# Editing a minibinder against a skate lectin-like protein

A phenylalanine, flanked by a leucine and a histidine, sits on one of the two strands that make up this binding site. The target is a beta-galactoside-binding lectin-like protein from skates (Rajidae), possibly a single domain of it, and the binder has 66 residues. All structures and outcomes here are computed predictions, untested by experiment.

Target sequence: MQNTERRISLFHLTGLKIKHGDSVEVEGRVKSDTARFAIELGVDAANVAIHFNPRFSDSGSKIVLNNLINSHWQTQQIEENPLVKEEDFTVLITFNADNFEIVVCNKTTLQFPNHSEKDMLEEFWINGDIQVKRVTINSLIN

Starting binder: LFKNLKLIEVEIDKKKRKIKLIFKEEDDDGDDDELLEVFLNIGGDEVTQKFLTAEGIVELKVKFKN

Predicted structure:
């Protein structure tokens, strides 16, 4: 059984201390054959506060946003996907008390509610088949 | 489609409290154009980060003196 929410990590950081106002930025490139990828921040593998999941298909491209609580996916949020195959992109995810602010290519801003009661996120994942060029972790208050 | 990442360089700027890591994406032949740069901009006195790689867990510990 194939699960679109299955966690296969291209890149995984642990031991982070991401607090409100902190951010992560990914610079990468969507390949011609990329079906989907995800950028995630969370407390651990069972508790992901933000799952940012661009998907690409012939019938249209969407971004799926969700969170994981005790290994159960919650209610997804679906957005238009401005990412273009075979082009470079940037994604800046900011962790705020009330929401995540996600800026795609310095142009499109998405928001997803912060359902976590934790004030610190500890892990960062990139999943899926993209070229990752740069990851920046901004944890300014530690 | 998943690639092995190999840490090839660590640069530490204690004055600015910044750490730069350079990973090489290792497919069959390797390719310098496939480098991954990781920047940790840390405001605290101590950093402990773990990186899960195909070759195992790499742990980075850095202390910045005030």
């Amino acid at each position: 059984m194939q699960n679109t929410e299955r966690r296969i990590s291209l890149f995984h950081l642990t031991g982070l201390k991401i607090k409100h106002g902190d951010s992560v930025e990914v610079e990468g490139r969507v390949k011609s054959d990329t079906a989907r990828f995800a950028i995630e921040l969370g407390v651990d593998a069972a508790n992901v506060a933000i799952h940012f999941n661009p998907r690409f298909s012939d019938s249209g491209s969407k971004i799926v946003l969700n969170n994981l609580i005790n290994s159960h996916w919650q209610t997804q949020q679906i957005e238009e996907n401005p990412l273009v195959k075979e082009e470079d992109f940037t994604v800046l995810i900011t962790f705020n008390a009330d929401n995540f602010e996600i800026v795609v290519c310095n142009k499109t801003t998405l928001q997803f509610p912060n359902h976590s009661e934790k004030d610190m996120l500890e892990e960062f994942w990139i999943n899926g088949d993209i070229q990752v060029k740069r990851v920046t972790i901004n944890s300014l208050i530690n | 489609l998943f690639k092995n990442l190999k840490l090839i360089e660590v640069e530490i700027d204690k004055k600015k409290r910044k750490i730069k890591l350079i990973f090489k994406e290792e497919d069959d032949d390797g390719d310098d154009d496939e480098l991954l740069e990781v920047f940790l901009n840390i405001g605290g006195d101590e950093v402990t980060q773990k990186f899960l790689t195909a070759e195992g867990i790499v742990e980075l510990k850095v202390k910045f003196k005030n």

Initially, the binder's strand 3 pairs backbone to backbone with target Lys133 through Ser139, and its strand 4 with target His12 and Thr14. Every edit is to the binder. Each design is compared with the parent sequence, the best so far, which changes only when edits are carried forward.

## Design 1: asparagine 41 to histidine, lysine 50 to leucine

Problem: What follows from editing strands 3 and 4 together?

Solution: The pair is predicted to diminish binding, leaving no reliable placement. In the parent sequence, Asn41 hydrogen-bonds to target Asn138, a bond that bulkier histidine may not reproduce. Lys50 pairs with target Thr14 through backbone atoms that leucine also has.

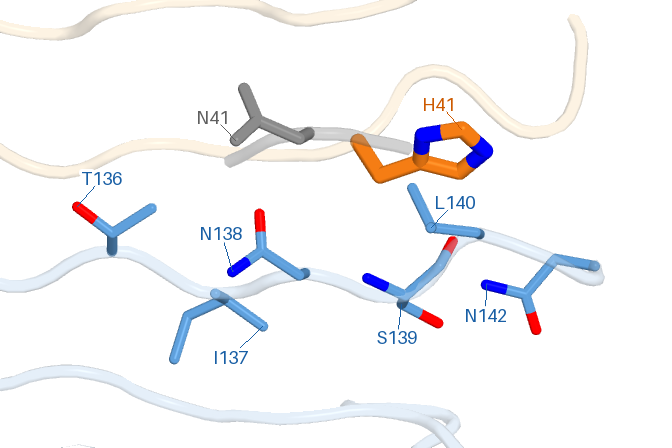
Asparagine 41 to histidine, overlaid on the earlier pose near target Asn138, with the old side chain gray, the new orange and target residues blue. Only one of the repeated predictions is pictured each time, with dashes for its possible hydrogen bonds; a bond that most other predictions lack is treated as absent in the text.

## Design 2: phenylalanine 39 to lysine, glycine 44 to isoleucine, lysine 50 to valine

Problem: How do edits to both strands and their connecting loop fare?

Solution: They are predicted to destabilize the complex, and its arrangement becomes uncertain. Phe39 lies against target Arg134 and Thr136, so lysine there may meet charge repulsion. Gly44 has no steady contact to lose, and Lys50 contributes through its backbone.

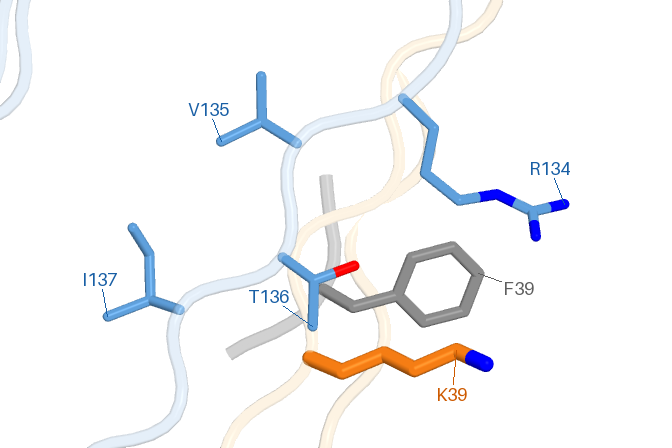
Phenylalanine 39 to lysine, overlaid on the earlier pose beside target Arg134 and Thr136.

## Design 3: glutamate 25 to aspartate, phenylalanine 39 to lysine

Problem: What happens when Lys39 accompanies a shorter acid in strand 2?

Solution: This design is predicted to diminish binding sharply, with no dependable fit. Glu25 makes no lasting target contact, so the likelier cause is again lysine near target Arg134.

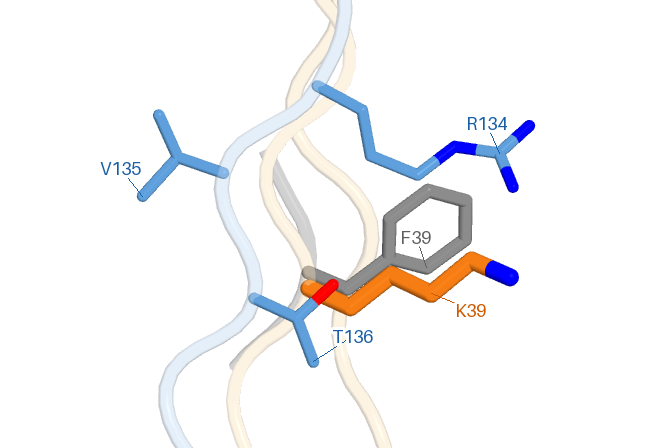
Phenylalanine 39 to lysine, overlaid on the earlier pose near target Arg134 and Val135.

## Design 4: leucine 36 to valine, glutamate 37 to glutamine

Problem: What do a smaller hydrophobe and a neutral amide do in strand 3?

Solution: Together they are predicted to destabilize the complex, and docking becomes unclear. Leu36 nestles against target Phe11 and Val132, which valine may struggle to reach. Glutamine cannot form Glu37's salt bridge with target Arg134.

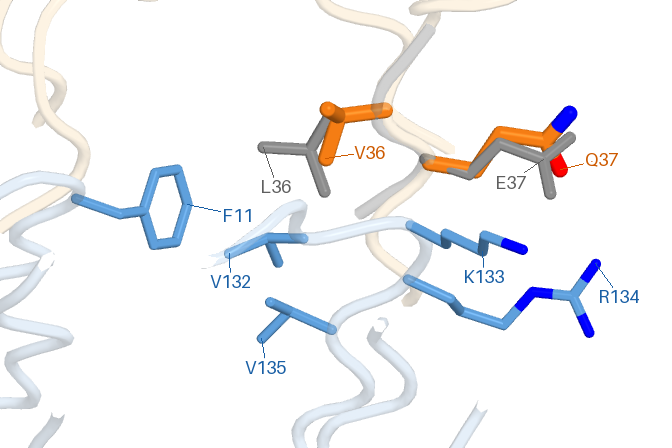
Leucine 36 to valine and glutamate 37 to glutamine, overlaid on the earlier pose by target Phe11 and Arg134.

## Design 5: leucine 36 to proline, glycine 44 to glutamine

Problem: How does proline in strand 3 fare alongside a polar loop residue?

Solution: The combination is predicted to diminish binding and yields no trustworthy pose. Proline lacks a backbone NH and may distort the strand where Leu36 meets target Phe11. Gly44 has no steady target partner.

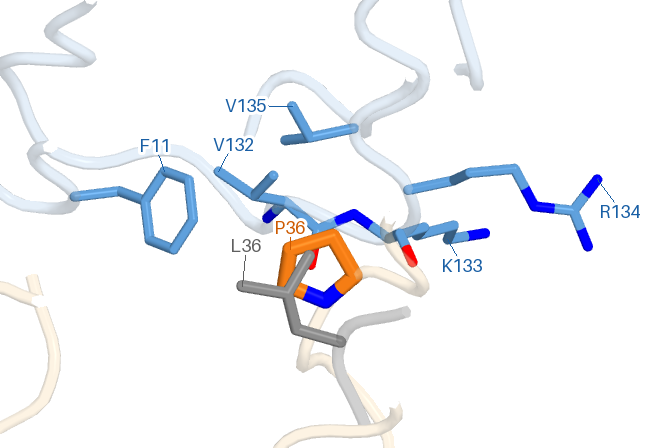
Leucine 36 to proline, overlaid on the earlier pose near target Phe11 and Val132.

## Design 6: phenylalanine 2 to isoleucine, glycine 43 to tyrosine

Problem: What if one loop loses a ring and another gains one?

Solution: The edits are predicted to destabilize the complex, leaving the binder's position unresolved. Phe2 rests on target Leu10, and Gly43 shares a backbone hydrogen bond with target Ser139. Isoleucine may cover less surface, or tyrosine may crowd the loop.

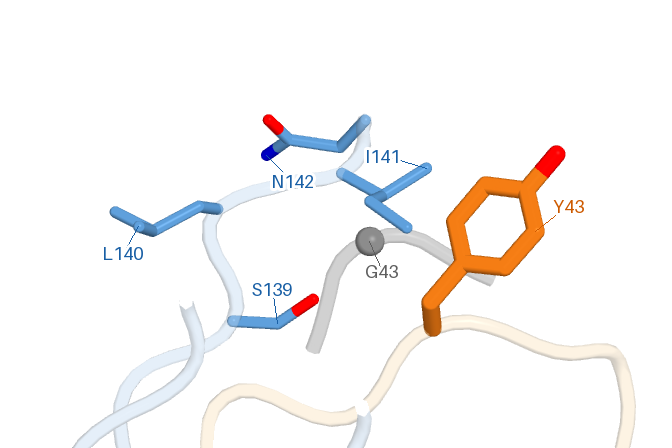
Glycine 43 to tyrosine near target Ser139 and Ile141.

## Design 7: leucine 36 to phenylalanine, phenylalanine 39 to glutamate, glutamine 49 to valine

Problem: What comes of a ring and an acid in strand 3, with a hydrophobe in strand 4?

Solution: The trio is predicted to boost binding greatly and is carried forward. Phe36, like leucine, contacts target Phe11, Val132 and Lys133. Glu39 keeps the backbone bonds to target Val135 and Ile137, and its charge may suit nearby Arg134. Where Gln49 only grazed the target, Val49 meets its Phe11 and Leu13.

Strand 4 also slides by two residues, so Thr48 now pairs with target Thr14 and Lys50 with target His12. Better burial of target Phe11 plausibly helps, although no edit can be credited alone.

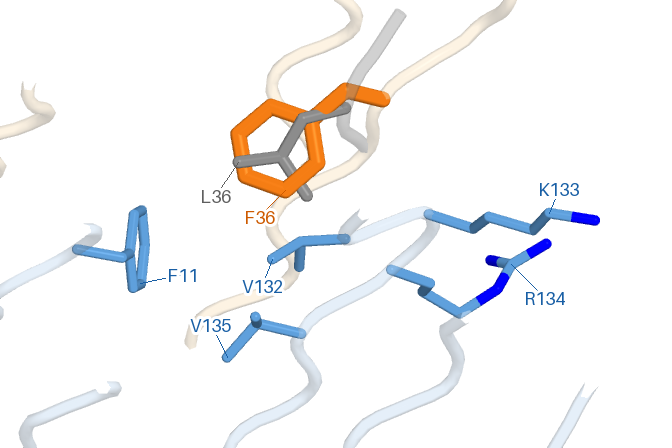
Leucine 36 to phenylalanine beside target Phe11, Val132 and Lys133.

## Design 8: phenylalanine 2 to isoleucine, leucine 35 to histidine

Problem: How does the new parent sequence respond to edits near its N-terminus and in strand 3?

Solution: These edits are predicted to diminish binding substantially. Phe2 now spans target Leu10, Phe11 and Val132, whereas Ile2 reaches only Ile8 and Leu10, perhaps leaving the hydrophobic patch less covered. Position 35 stays peripheral with either side chain.

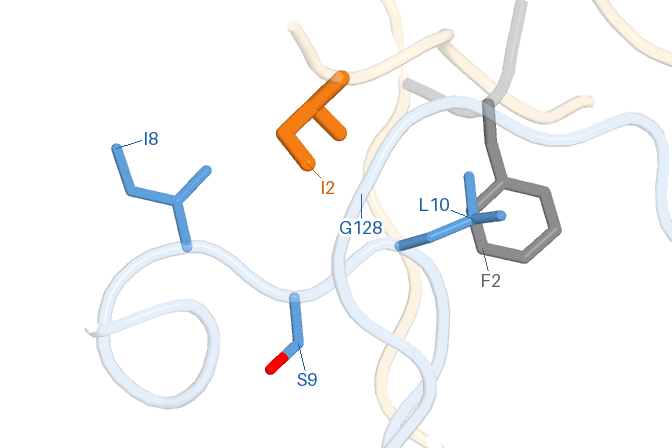
Phenylalanine 2 to isoleucine near target Ile8 and Leu10, with the old binder overlaid on the new pose.

## Design 9: phenylalanine 2 to tryptophan, threonine 48 to asparagine, valine 49 to serine

Problem: What does a larger ring do alongside a more polar strand 4?

Solution: The set is predicted to destabilize the complex severely. The pose shifts, and Trp2 leaves the hydrophobic patch for target Asp129 and Gln131. Asn48 loses backbone pairing with target Thr14. Ser49 bonds to that backbone instead but gives up target Phe11 and Leu13, probably a poor exchange.

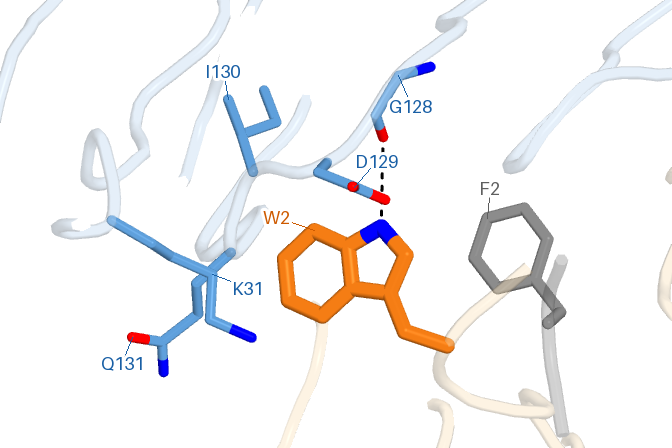
Phenylalanine 2 to tryptophan near target Asp129 and Gln131, with the old binder overlaid on the new pose.

## Design 10: glutamate 34 to isoleucine, glutamate 46 to aspartate, lysine 50 to leucine

Problem: What results from editing three charged strand residues?

Solution: The change is predicted to diminish binding markedly. Positions 34 and 46 only skim the target before and after, while Leu50 keeps the backbone bond to target His12 and also leans against it. The contacts do not explain the loss.

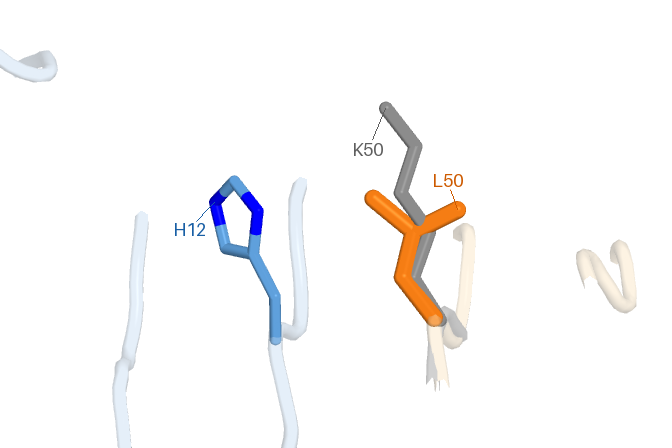
Lysine 50 to leucine beside target His12.

## Design 11: phenylalanine 36 to glutamate, leucine 40 to methionine

Problem: How do an acid and a flexible hydrophobe fare in strand 3?

Solution: They are predicted to destabilize the complex greatly, and no convincing placement remains. Glutamate puts charge where Phe36 meets target Phe11 and Val132, probably at a high cost in lost hydration. Replacing Leu40, which touches target Ile137, is chemically milder.

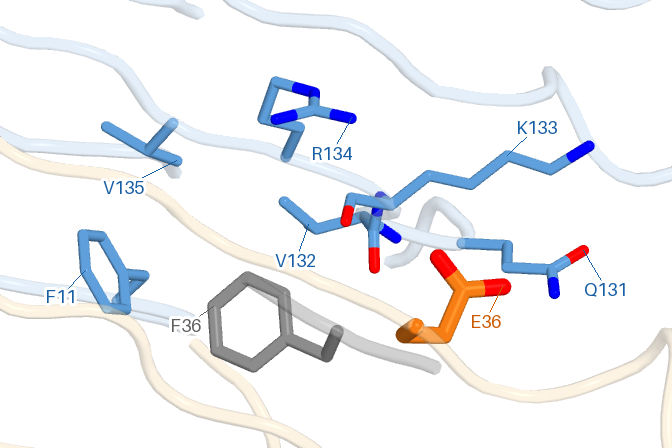
Phenylalanine 36 to glutamate, overlaid on the earlier pose near target Phe11 and Val132.

## Design 12: lysine 20 to arginine, phenylalanine 36 to arginine

Problem: What happens with arginines in strands 2 and 3?

Solution: This pair is predicted to diminish binding steeply, with the pose left in doubt. Lys20 already sits near target Arg134, and arginine retains that like charge. Losing Phe36 again suggests that the patch around target Phe11 dislikes either charge.

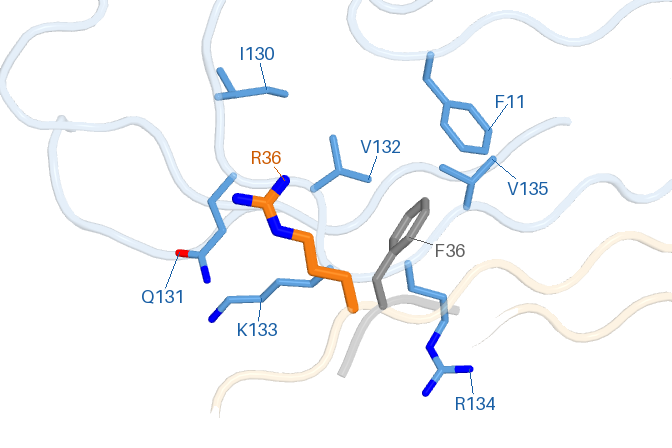
Phenylalanine 36 to arginine near target Phe11, Val132 and Lys133.

## Design 13: lysine 50 to threonine, phenylalanine 51 to leucine

Problem: What do two smaller side chains do in strand 4?

Solution: They are predicted to stabilize the complex greatly and are carried forward. Thr50 keeps the backbone bond to target His12, and Leu51 keeps the contact with target Phe11. Elsewhere, Phe36 reaches target Val135, Asn41 gains hydrogen bonds to target Ile137 and Asn138, and Lys20 no longer approaches target Arg134. Threonine's preference for strands, or leucine's smaller bulk, may let the binder seat better.

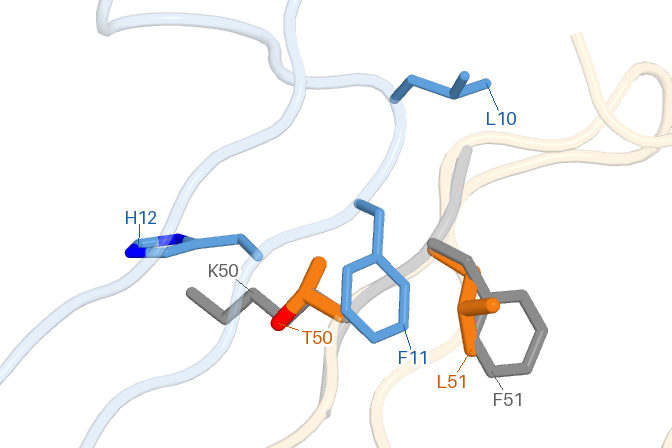
Lysine 50 to threonine and phenylalanine 51 to leucine beside target Phe11 and His12.

## Design 14: valine 38 to isoleucine, asparagine 41 to threonine

Problem: How do these beta-branched replacements affect strand 3?

Solution: Predicted binding is essentially unchanged, so the parent sequence stays. Ile38 touches target Phe11 as valine does. Thr41 keeps backbone pairing with target Ile137 and trades the other hydrogen bonds for contacts with target Ser139 and Ile141, which may compensate.

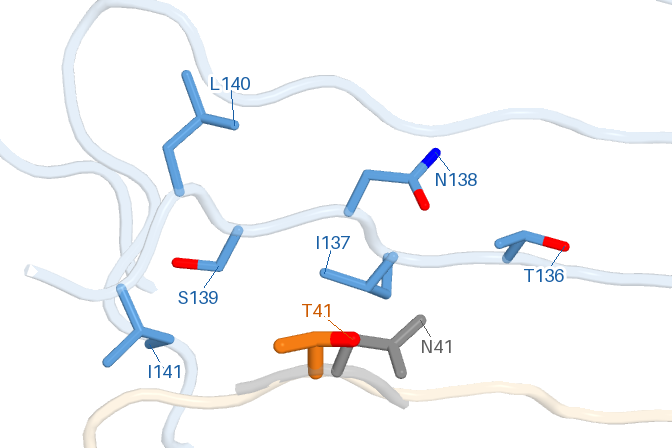
Asparagine 41 to threonine near target Ile137, Ser139 and Ile141.

## Design 15: glutamate 37 to aspartate, valine 38 to threonine, leucine 52 to phenylalanine

Problem: What follows from three similar substitutions across both strands?

Solution: They are predicted to diminish binding. Asp37 preserves the salt bridge with target Arg134. However, Thr38 brings a hydroxyl against target Phe11, and Phe52 loses leucine's contact with target Ile8; either could be costly.

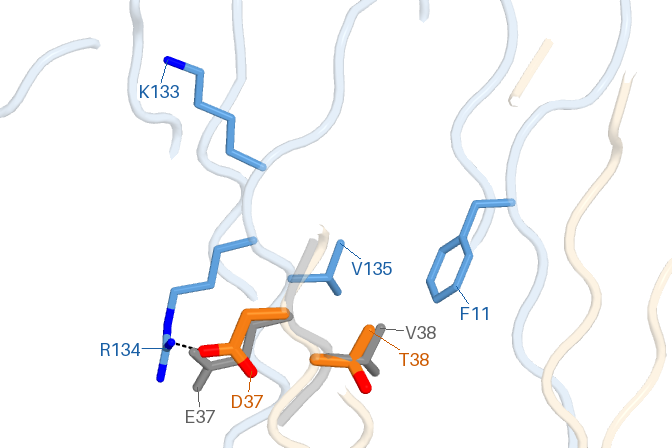
Glutamate 37 to aspartate and valine 38 to threonine near target Arg134 and Phe11.

## Design 16: isoleucine 42 to serine, leucine 51 to glutamine

Problem: What if the loop and strand 4 each become more polar?

Solution: The edits are predicted to destabilize the complex strongly, with no credible docking. Ile42 only brushes the target, whereas Leu51 lies on its Phe11, making the polar glutamine the likelier cause.

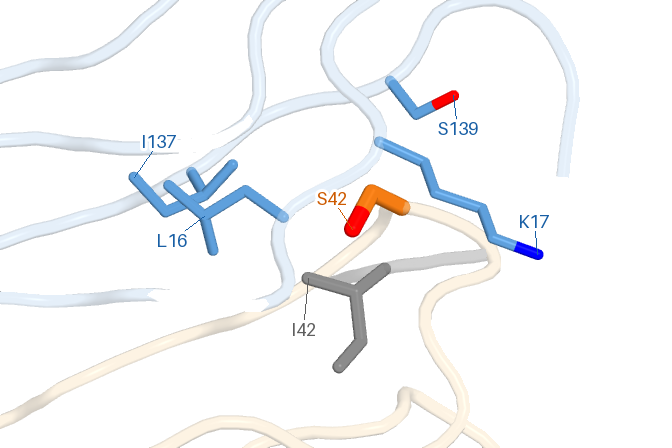
Isoleucine 42 to serine near target Leu16, Ile137 and Ser139.

## Design 17: phenylalanine 2 to histidine, glutamate 37 to aspartate

Problem: How does a polar ring near the N-terminus fare with Asp37?

Solution: The pair is predicted to diminish binding greatly, and placement becomes unreliable. Asp37 holds its salt bridge in design 15, so suspicion falls on histidine, which probably suits target Leu10 and Val132 less well than Phe2 does.

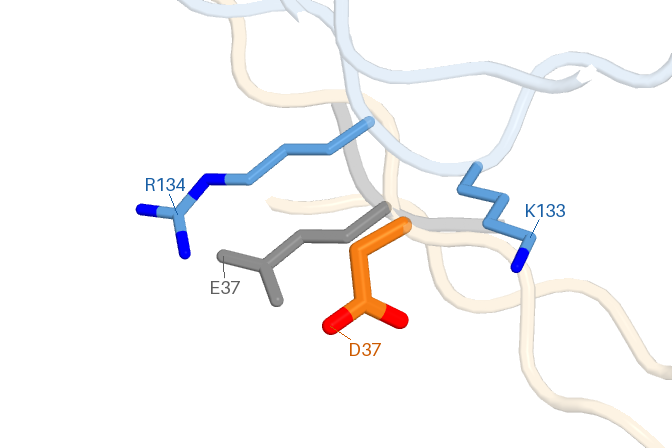
Glutamate 37 to aspartate, overlaid on the earlier pose beside target Lys133 and Arg134.

## Design 18: isoleucine 42 to methionine, glycine 43 to proline

Problem: What do methionine and proline do between strands 3 and 4?

Solution: They are predicted to boost binding and are carried forward. Met42 settles against target Ser139, which isoleucine only brushes. Pro43 makes little contact but may stiffen the turn, and Gly44 gains a backbone bond to target Gly15. Leu40 also reaches target Leu13, although Asn41 loses its bonds to target Asn138 and Ser139.

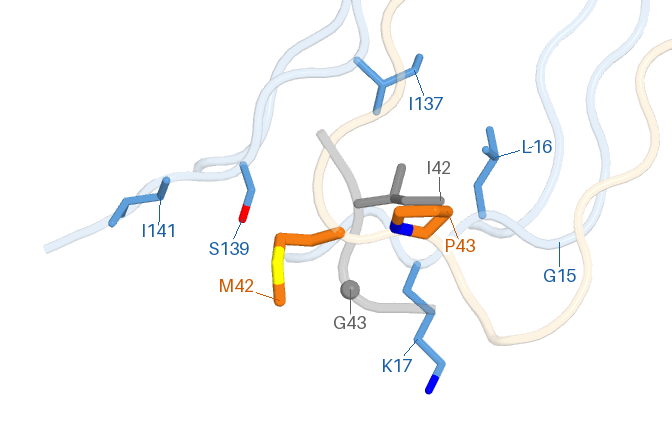
Isoleucine 42 to methionine and glycine 43 to proline near target Gly15, Lys17 and Ser139.

## The resulting binder

Design 18 is the best overall, combining its edits with those of designs 7 and 13. It is predicted to bind far better than the start, with a confidently modelled interface.

Final sequence: LFKNLKLIEVEIDKKKRKIKLIFKEEDDDGDDDELFEVELNMPGDEVTVTLLTAEGIVELKVKFKN

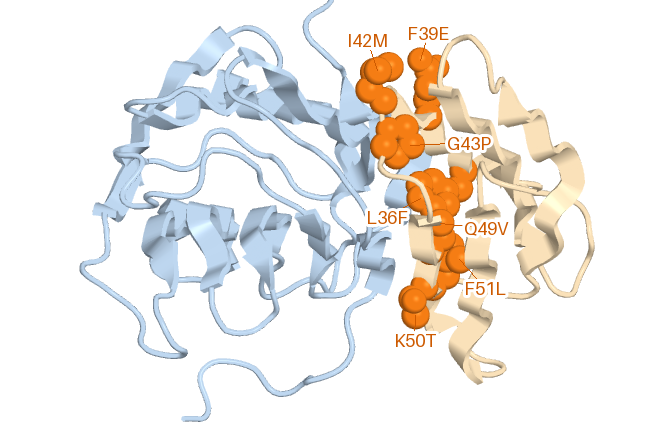
The final complex, with the target pale blue, the binder pale orange and side chains that differ from the start as orange spheres.

## What this target wants

The predictions favor a binder that pairs with both target strands, with binder residues 37, 39 and 41 along target Lys133 to Ile137, and residues 48, 50 and 52 along target Thr14 to Leu10. They favor hydrophobic cover for target Phe11 from binder Phe36, Val38, Val49 and Leu51, extended by Phe2, Leu40 and Leu52. Near target Arg134, they favor acids at binder positions 37 and 39. Thr50 suits strand 4, Met42 with Pro43 suits the turn, and position 41 accepts asparagine or threonine.

The predictions disfavor charge or proline at binder position 36, polar residues at 38, 49 or 51, lysine at 39, and replacing Phe2. Since every design combines edits, each preference is an inference.